The target is Protein EARLY FLOWERING 4 domain-containing protein, from Orchidaceae.

Target sequence: MEAGDTAQMENKVVQTFQKSFVQVQSILDQNRVIIHEINQNHESKIPDNLNRNVGLIKELNNNIRRVVDLYADLSSSFTKSMDSDDGDSGAKKRFRSV

Starting binder sequence: MEELKKELKKLKRELRSLRIFRRVYFEGESGGVSPKEIKEAFADVAKLLAEKMKEMLEKGLVTEESPEDLVDLLIEEKKEEIKEKEKEIKEAQ

The two are predicted to dock like this:
């Protein structure tokens, strides 16, 4: 009876973290590749390759912002008020991509 | 004095939550912890992770720390904060 409900709740909590952690790790893997490319461009000493590093550094920073957002979303899923059934906090006023 | 003791209690709760989280999530061991305690610990850890990452971004740090490394970092930081707070309280007596 309630033992099955308890086990499902524990799995749901763990799965919520697993989903976020997998996404975080994927982004960190992307940044590892970007850092490698930045280092190769730097070692090439070719001016056009050095100019490409400007965009790559912006991408690194954008990816870290994505990680911050993922952890913020995770935190919101546990601490958000449920006073009404509109659990989607419209307070996520960040831009949404389609 | 009461402010210091409140802060110490908060730090100790946060460290306990981090340890429960590490044990349950990364080590696969939930013995001796109720389902309610697990949910509360995971909620605490989610908040701590979000706060830590926001802090690091604001400082301009580019981090490659895995989620597990970040949890372990938080554990060590809370242990040091508790030691400092306990010393501060002892000196105020």
């Amino acid at each position: 009876m309630e033992a099955g409900d308890t086990a499902q709740m524990e799995n749901k909590v763990v799965q919520t973290f697993q989903k976020s952690f997998v996404q975080v790790q994927s982004i960190l893997d992307q940044n590892r590749v970007i850092i490698h490319e930045i280092n190769q461009n730097h070692e090439s000493k070719i001016p056009d390759n050095l100019n490409r590093n400007v965009g790559l550094i912006k991408e690194l920073n954008n990816n870290i912002r994505r990680v911050v957002d993922l952890y913020a979303d995770l935190s919101s899923s546990f601490t958000k008020s449920m006073d009404s059934d509109d659990g989607d906090s419209g307070a996520k006023k960040r831009f949404r991509s389609v | 004095m009461e402010e210091l003791k409140k802060e110490l209690k908060k730090l100790k709760r946060e460290l306990r939550s981090l340890r429960i989280f590490r044990r349950v999530y990364f080590e696969g061991e939930s013995g001796g912890v109720s389902p309610k305690e697990i949910k509360e610990a995971f909620a605490d850890v989610a908040k701590l992770l979000a706060e830590k990452m926001k802090e690091m971004l604001e400082k301009g740090l580019v981090t490659e720390e895995s989620p597990e490394d970040l949890v372990d970092l938080l554990i060590e930081e809370k242990k040091e904060e508790i030691k400092e707070k306990e010393k501060e309280i002892k000196e105020a007596q």

Every structure and effect described here is a computed prediction, and none comes from a binding measurement.

What happens when the starting binder takes F26W and A46M? The design scores far below the start, which remains the incumbent. In the binder's first helix, F26 rests against target F21, but tryptophan finds no lasting contact. In the second helix, methionine at 46 reaches target Y71 and gives up F78, and the whole binder shifts. The larger side chains may not fit, though either mutation could be responsible.

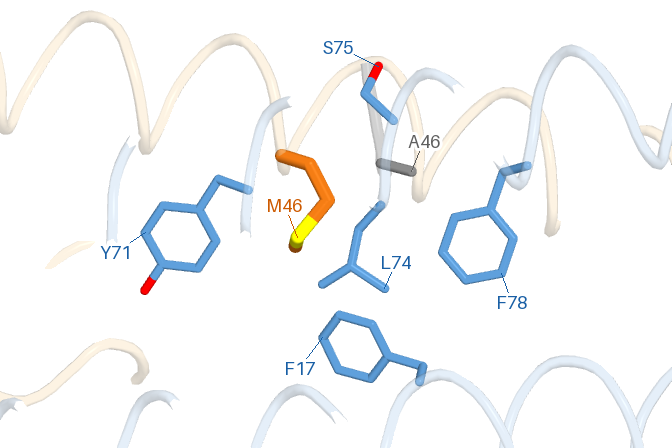
A46M beside target F17, Y71, L74, S75 and F78, with the old side chain gray, the new one orange and target residues blue. In every panel, a dashed line is a polar contact in that particular model; a bond that most other predictions lack is treated as absent in the text.

How do Y25F and V62Y fare? They come out ahead in the prediction, and both enter the new incumbent. Binder position 25, in the first helix, sheds its hydroxyl and still lies against target V14, F17, Q18 and F21. At loop position 62, valine has no regular partner, whereas tyrosine reaches target L60 and I64. Covering those hydrophobic side chains is a plausible gain, but the credit cannot be divided between the mutations.

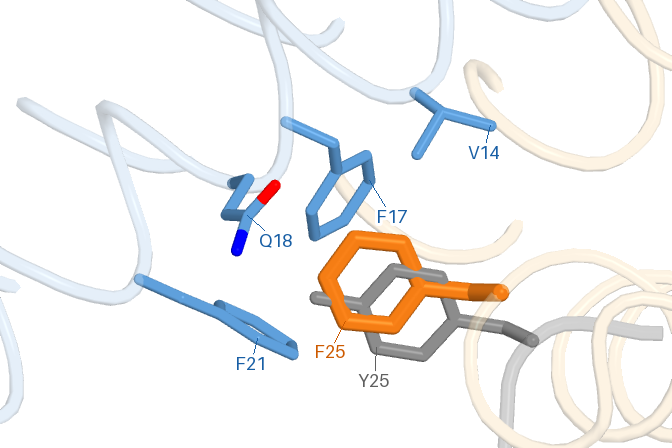
Y25F with target V14, F17, Q18 and F21.

What about P35F and F42Y, both in the binder's second helix? The pair is predicted to be very harmful and is dropped. Position 35 moves from target T6 and M9 to M9, E10 and V13. Tyrosine at 42 keeps phenylalanine's neighbors, target V13, V14, F17 and F78, but brings a hydroxyl into these oily surroundings. Burying that group could be costly, as could replacing the rigid proline.

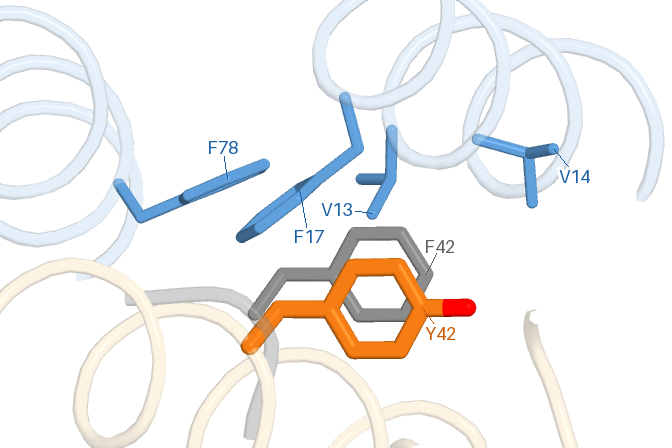
F42Y among target V13, V14, F17 and F78.

How does the second helix respond to I38R and L49K? This design scores below the incumbent. Arginine at 38 only grazes target E10, which isoleucine leans on, despite their opposite charges. Lysine at 49 hydrogen-bonds to target Y71 but lacks leucine's contacts with target F17 and F21. Both sites lose some packing, so either could account for the decline.

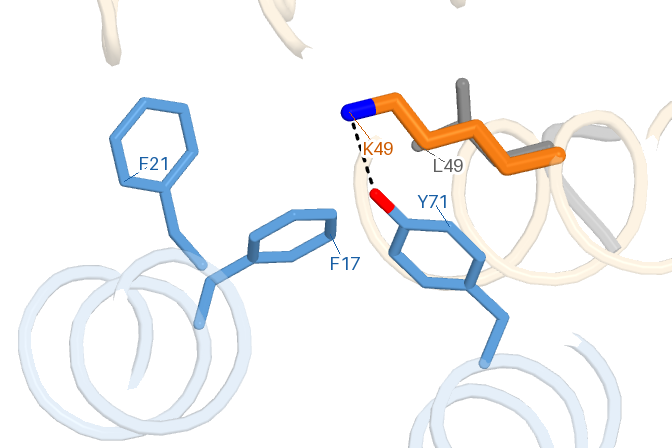
L49K near target F17, F21 and Y71.

What do V45M and E64V do together? They are predicted to be harmless but bring no gain, so the incumbent stays. Methionine at 45, in the second helix, settles against target F17, which valine hardly reaches. Loop position 64 trades target R32 and I35 for L28, and its backbone hydrogen bond to R32 passes to binder E65. These exchanges may roughly cancel.

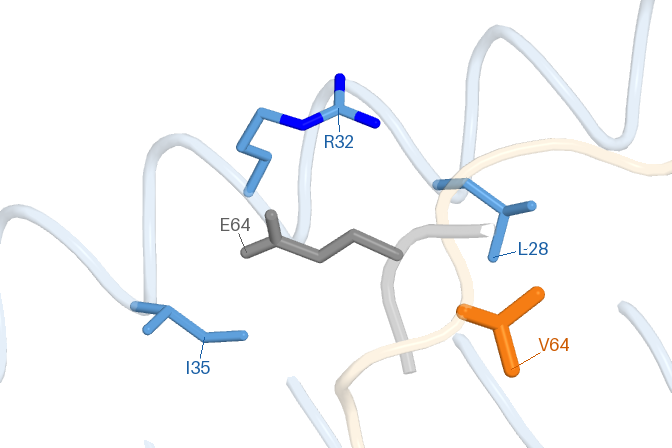
E64V with target L28, R32 and I35.

What does M53F do on its own? It is predicted to be helpful and joins the incumbent. From the second helix, methionine touches target I64, V67 and Y71; phenylalanine keeps these and adds L28. Binder P67 also gains target Q25 and L28, although binder L49 loses target F17 and F21. The improvement belongs to this mutation, probably because a broad, rigid ring fills the hydrophobic patch better than a flexible chain.

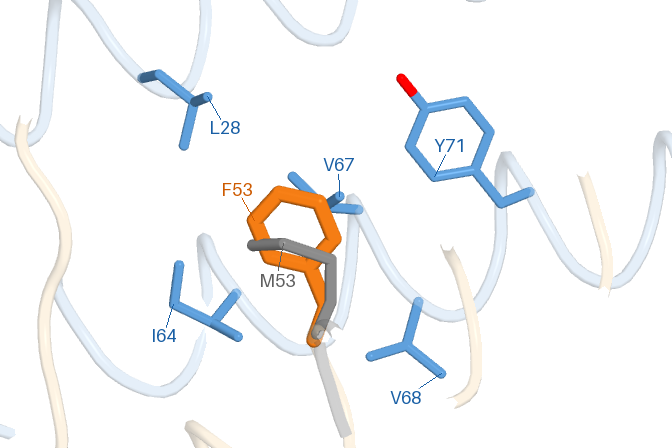
M53F among target L28, I64, V67, V68 and Y71.

Where do F26Y and L57H leave the binder? It comes out behind in the prediction, and neither is kept. Tyrosine at 26 only brushes target F21, where phenylalanine makes fuller contact. Histidine at 57, in the second helix, stays beside target N61 and I64 but loses leucine's contact with R65. Each mutation makes a nonpolar side chain more polar, which may suit these sites less well.

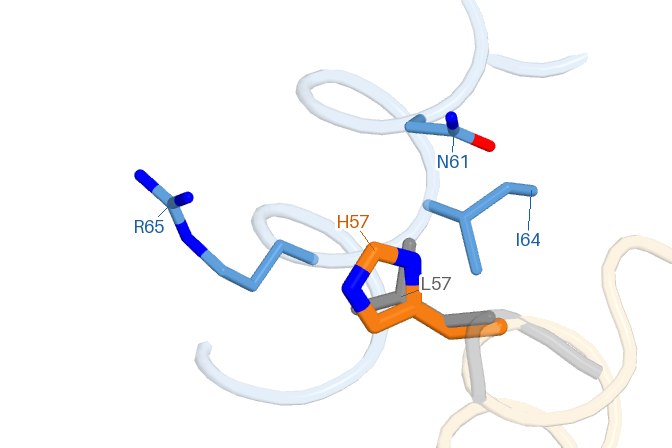
L57H beside target N61, I64 and R65.

What if the same positions take charges, with F26D and L57K? The result scores far below the incumbent. Aspartate at 26 has no persistent contact with the target, and lysine at 57 keeps target N61 and I64 without R65. A short acid is a poor cover for the ring of target F21, and lysine near an arginine may be unfavorable, though the two effects cannot be separated.

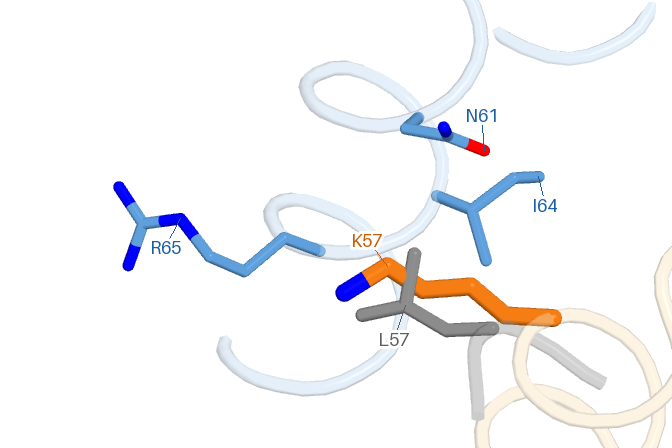
L57K beside target N61, I64 and R65.

How does L49K fare when paired with P67N? The design scores about level with the incumbent and is not adopted. Binder L49 now touches only target Y71, and lysine preserves that contact. In the third helix, asparagine at 67 keeps proline's contact with target F21, loses Q25 and L28, and hydrogen-bonds to Y71. Lysine at 49 thus looks tolerable here; its earlier setback may reflect I38R, or the wider contacts leucine had then.

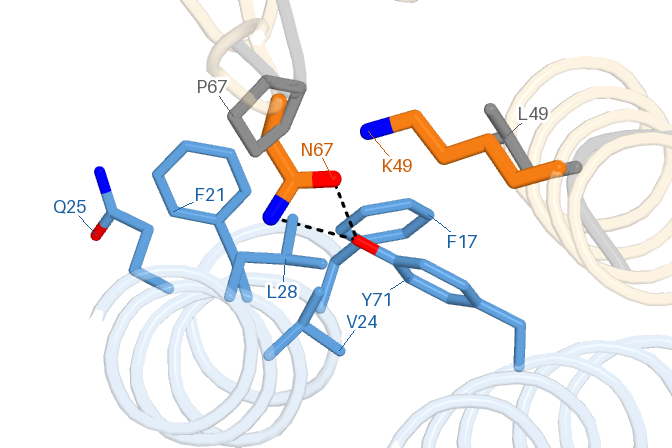
P67N and L49K with target F17, F21, V24, Q25, L28 and Y71.

And P67F alone? It is predicted to be strongly harmful, so proline stays. Proline sits against target F21, Q25 and L28, while phenylalanine meets target F17 and F21. Asparagine also gives up Q25 and L28 without such a penalty, so the ring may be too bulky for the site, with no hydrogen bond to compensate.

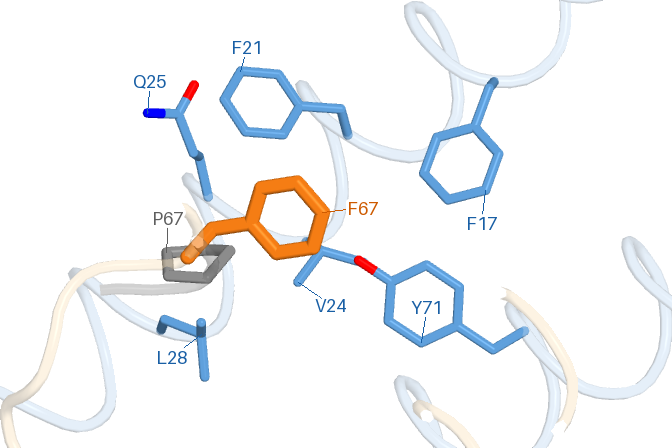
P67F with target F17, F21, V24, Q25, L28 and Y71.

What comes of combining P35D with F42Y? This pair comes out far behind in the prediction. Aspartate at 35 leaves target T6 and M9 and lies against E10, putting like charges together. Binder S30 and I38 both lose their contacts with that glutamate. Tyrosine at 42 again keeps its hydrophobic neighbors. Both designs containing F42Y fare badly, which casts suspicion on the hydroxyl, but both also remove binder P35.

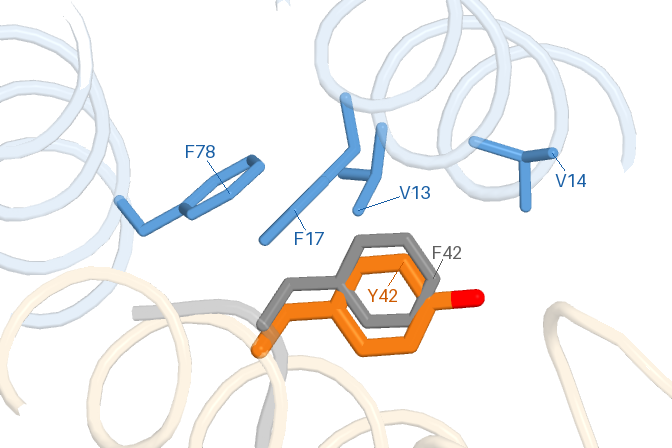
F42Y surrounded by target V13, V14, F17 and F78.

What is the effect of two smaller side chains, F42V and L57S? The design scores far below the incumbent. Binder F42 ordinarily nestles among target V13, V14, F17 and F78, and binder L57 meets target N61, I64 and R65. The mutant cannot be placed reliably on the target, so there are no new contacts to interpret. Removing hydrophobic bulk at widely separated points on the second helix is a likely cause.

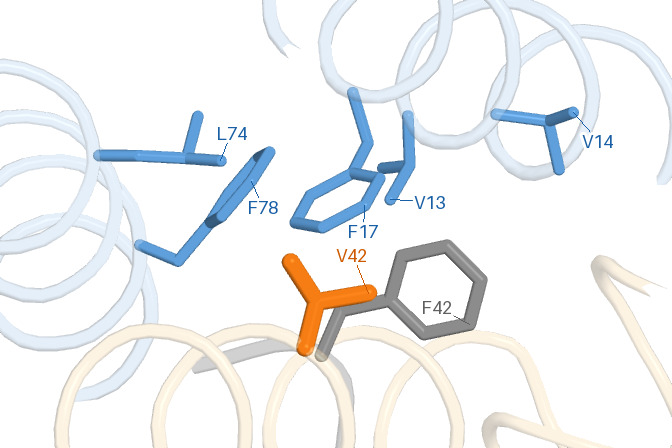
F42V with target V13, V14, F17, L74 and F78.

What if one side chain shrinks and another grows, with F25V and F42W? The combination is predicted to be very harmful and is discarded. In the incumbent, both phenylalanines touch target V14 and F17. With the mutations, the binder's position is too uncertain to assign contacts. A bigger ring at 42 apparently cannot make up for a smaller residue at 25, and may itself fit poorly.

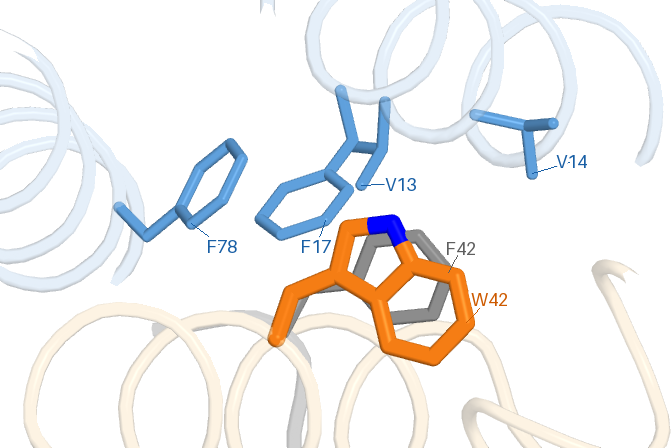
F42W with target V13, V14, F17 and F78.

How do S30F and P67I compare with the incumbent? They come out about even and are not carried forward. Binder loop position 30 swaps a hydrogen bond to target E10 for nonpolar contact with V14, which binder F25 stops touching. Isoleucine at 67 retains target F21 and L28 and exchanges Q25 for V24. The contacts seem to be redistributed with little net benefit.

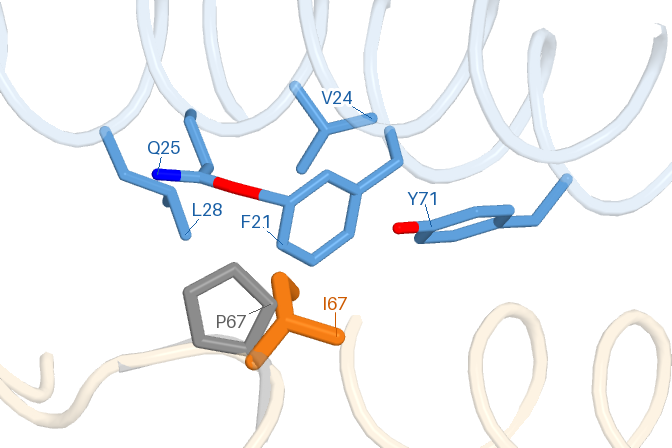
P67I near target F21, V24, Q25, L28 and Y71.

What does K39I do in the second helix? It scores below the incumbent, and lysine stays. Lysine lays its chain along target V13, F78 and M82 and hydrogen-bonds to S81. Isoleucine keeps V13 and M82 and picks up target M9 and E10, but loses F78 and the hydrogen bond. The bond from binder S30 to target E10 also disappears. The site appears to suit a long nonpolar stem with a polar tip.

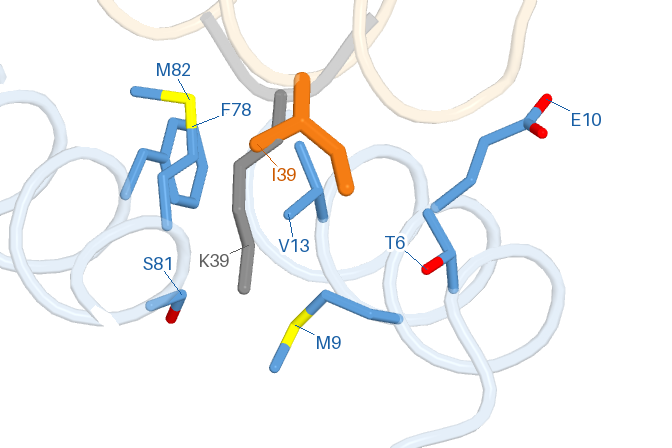
K39I with target M9, E10, V13, F78, S81 and M82.

What follows from V33Y and K54I? The prediction is essentially unchanged, and so the incumbent stands. At binder loop position 33, tyrosine skims target E10 just as valine does. At 54, in the second helix, isoleucine touches target V68 as lysine does. Neither finds a new partner, which fits the neutral result.

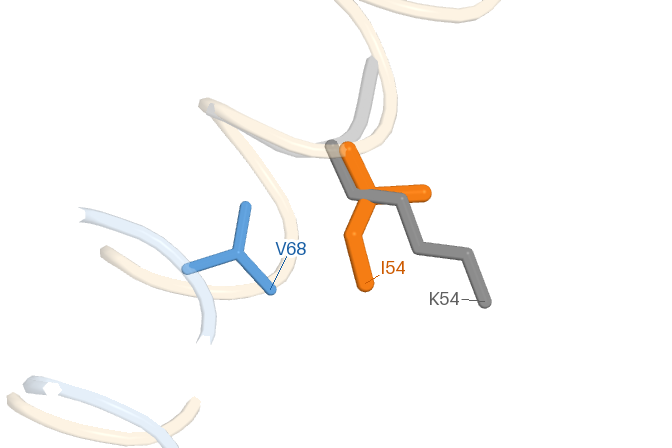
K54I next to target V68.

How does F42I perform alone? It comes out far behind in the prediction and is rejected. Isoleucine still meets target V13, F17 and F78 but misses V14, and binder F25 loses contact with target F21. This design isolates position 42 and shows that hydrophobicity alone is not enough. The reach and flat shape of phenylalanine probably matter.

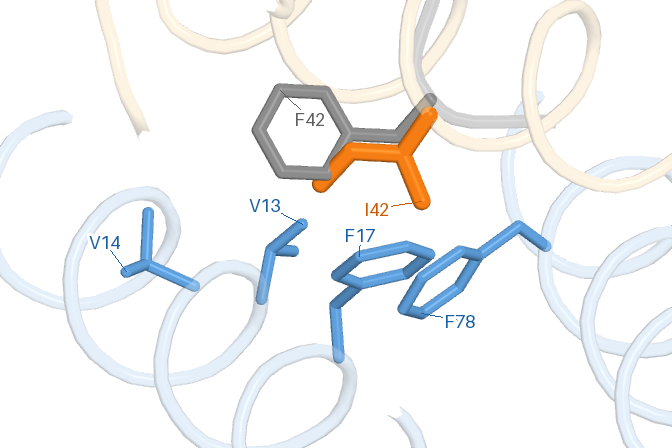
F42I among target V13, V14, F17 and F78.

What does P67N do without L49K? It is predicted to be harmless, with no advantage that would displace the incumbent. Asparagine touches target F21 and V24 and hydrogen-bonds to the backbone of F21 and to Y71. Those bonds may offset the loss of proline's contacts with target Q25 and L28. The matching outcomes with and without L49K also suggest that the lysine matters little in this background.

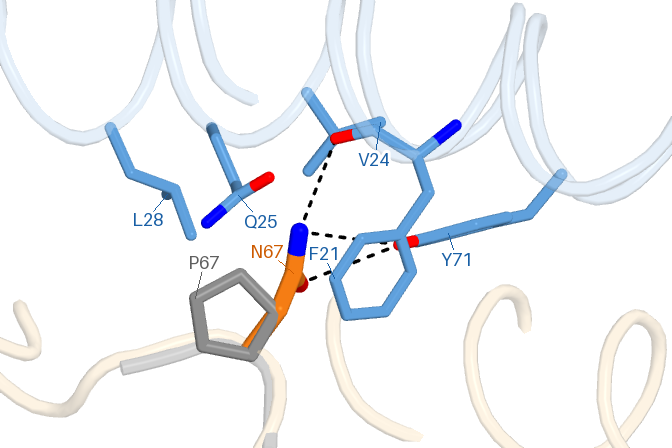
P67N with target F21, V24, Q25, L28 and Y71.

What happens with K54R and P67Q? The design scores above the incumbent and replaces it. Arginine at 54 keeps lysine's contact with target V68. Glutamine at 67 hydrogen-bonds to the target's F21 backbone and Y71, and touches F21 and V24, as asparagine does, while also retaining proline's contact with L28. Its extra methylene may allow bonding and fuller packing together, although a contribution from K54R cannot be excluded.

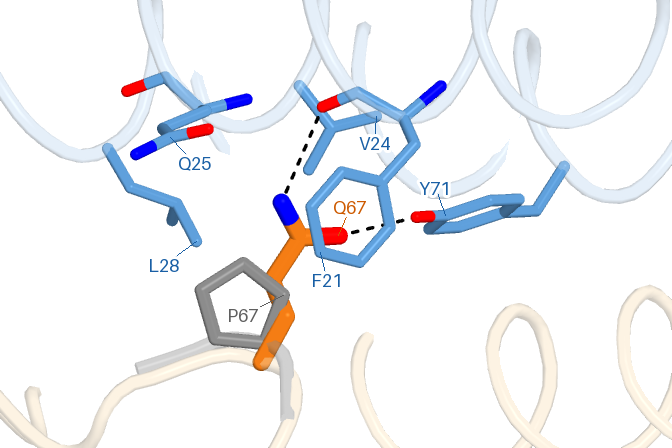
P67Q with target F21, V24, Q25, L28 and Y71.

That design is the best overall. It carries Y25F, M53F, K54R, V62Y and P67Q, scores far above the start, and has a confidently predicted interface.

Final binder sequence: MEELKKELKKLKRELRSLRIFRRVFFEGESGGVSPKEIKEAFADVAKLLAEKFREMLEKGLYTEESQEDLVDLLIEEKKEEIKEKEKEIKEAQ

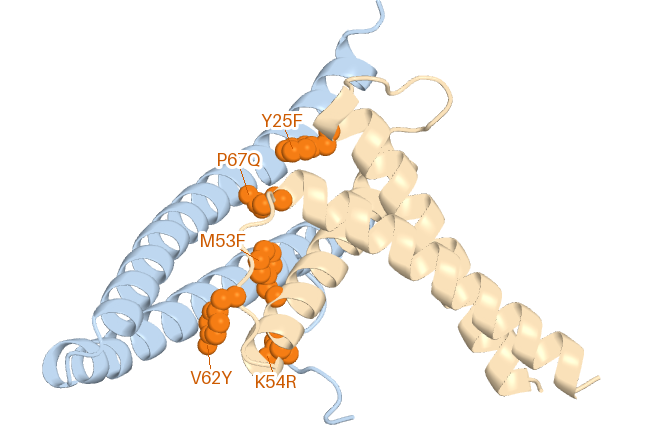
The final complex, with the target pale blue, the binder pale orange and side chains that differ from the start as orange spheres.

So what does this target want from a binder? The predictions favor well-fitted aromatic side chains along its hydrophobic helical surface. Binder F25 and F42 cover the area around target V14 and F17, binder F26 rests on target F21, and binder F53 spans target L28, I64, V67 and Y71. Single mutations give the clearest support for phenylalanine at 42 and 53. Binder L57 and Y62 extend the interface around target N61, while the small A46 sits against target Y71, L74 and S75, though these positions are changed only alongside others.

The predictions also favor polar side chains long enough to pack as well as hydrogen-bond: binder K39 toward target S81 and, in company with R54, binder Q67 toward target Y71 and the F21 backbone. They disfavor isoleucine at binder positions 39 and 42 and phenylalanine at 67. Every design that replaces binder F26, P35, F42 or L57 comes out behind, so those residues are best kept, bearing in mind that the evidence for all but F42 comes from paired mutations.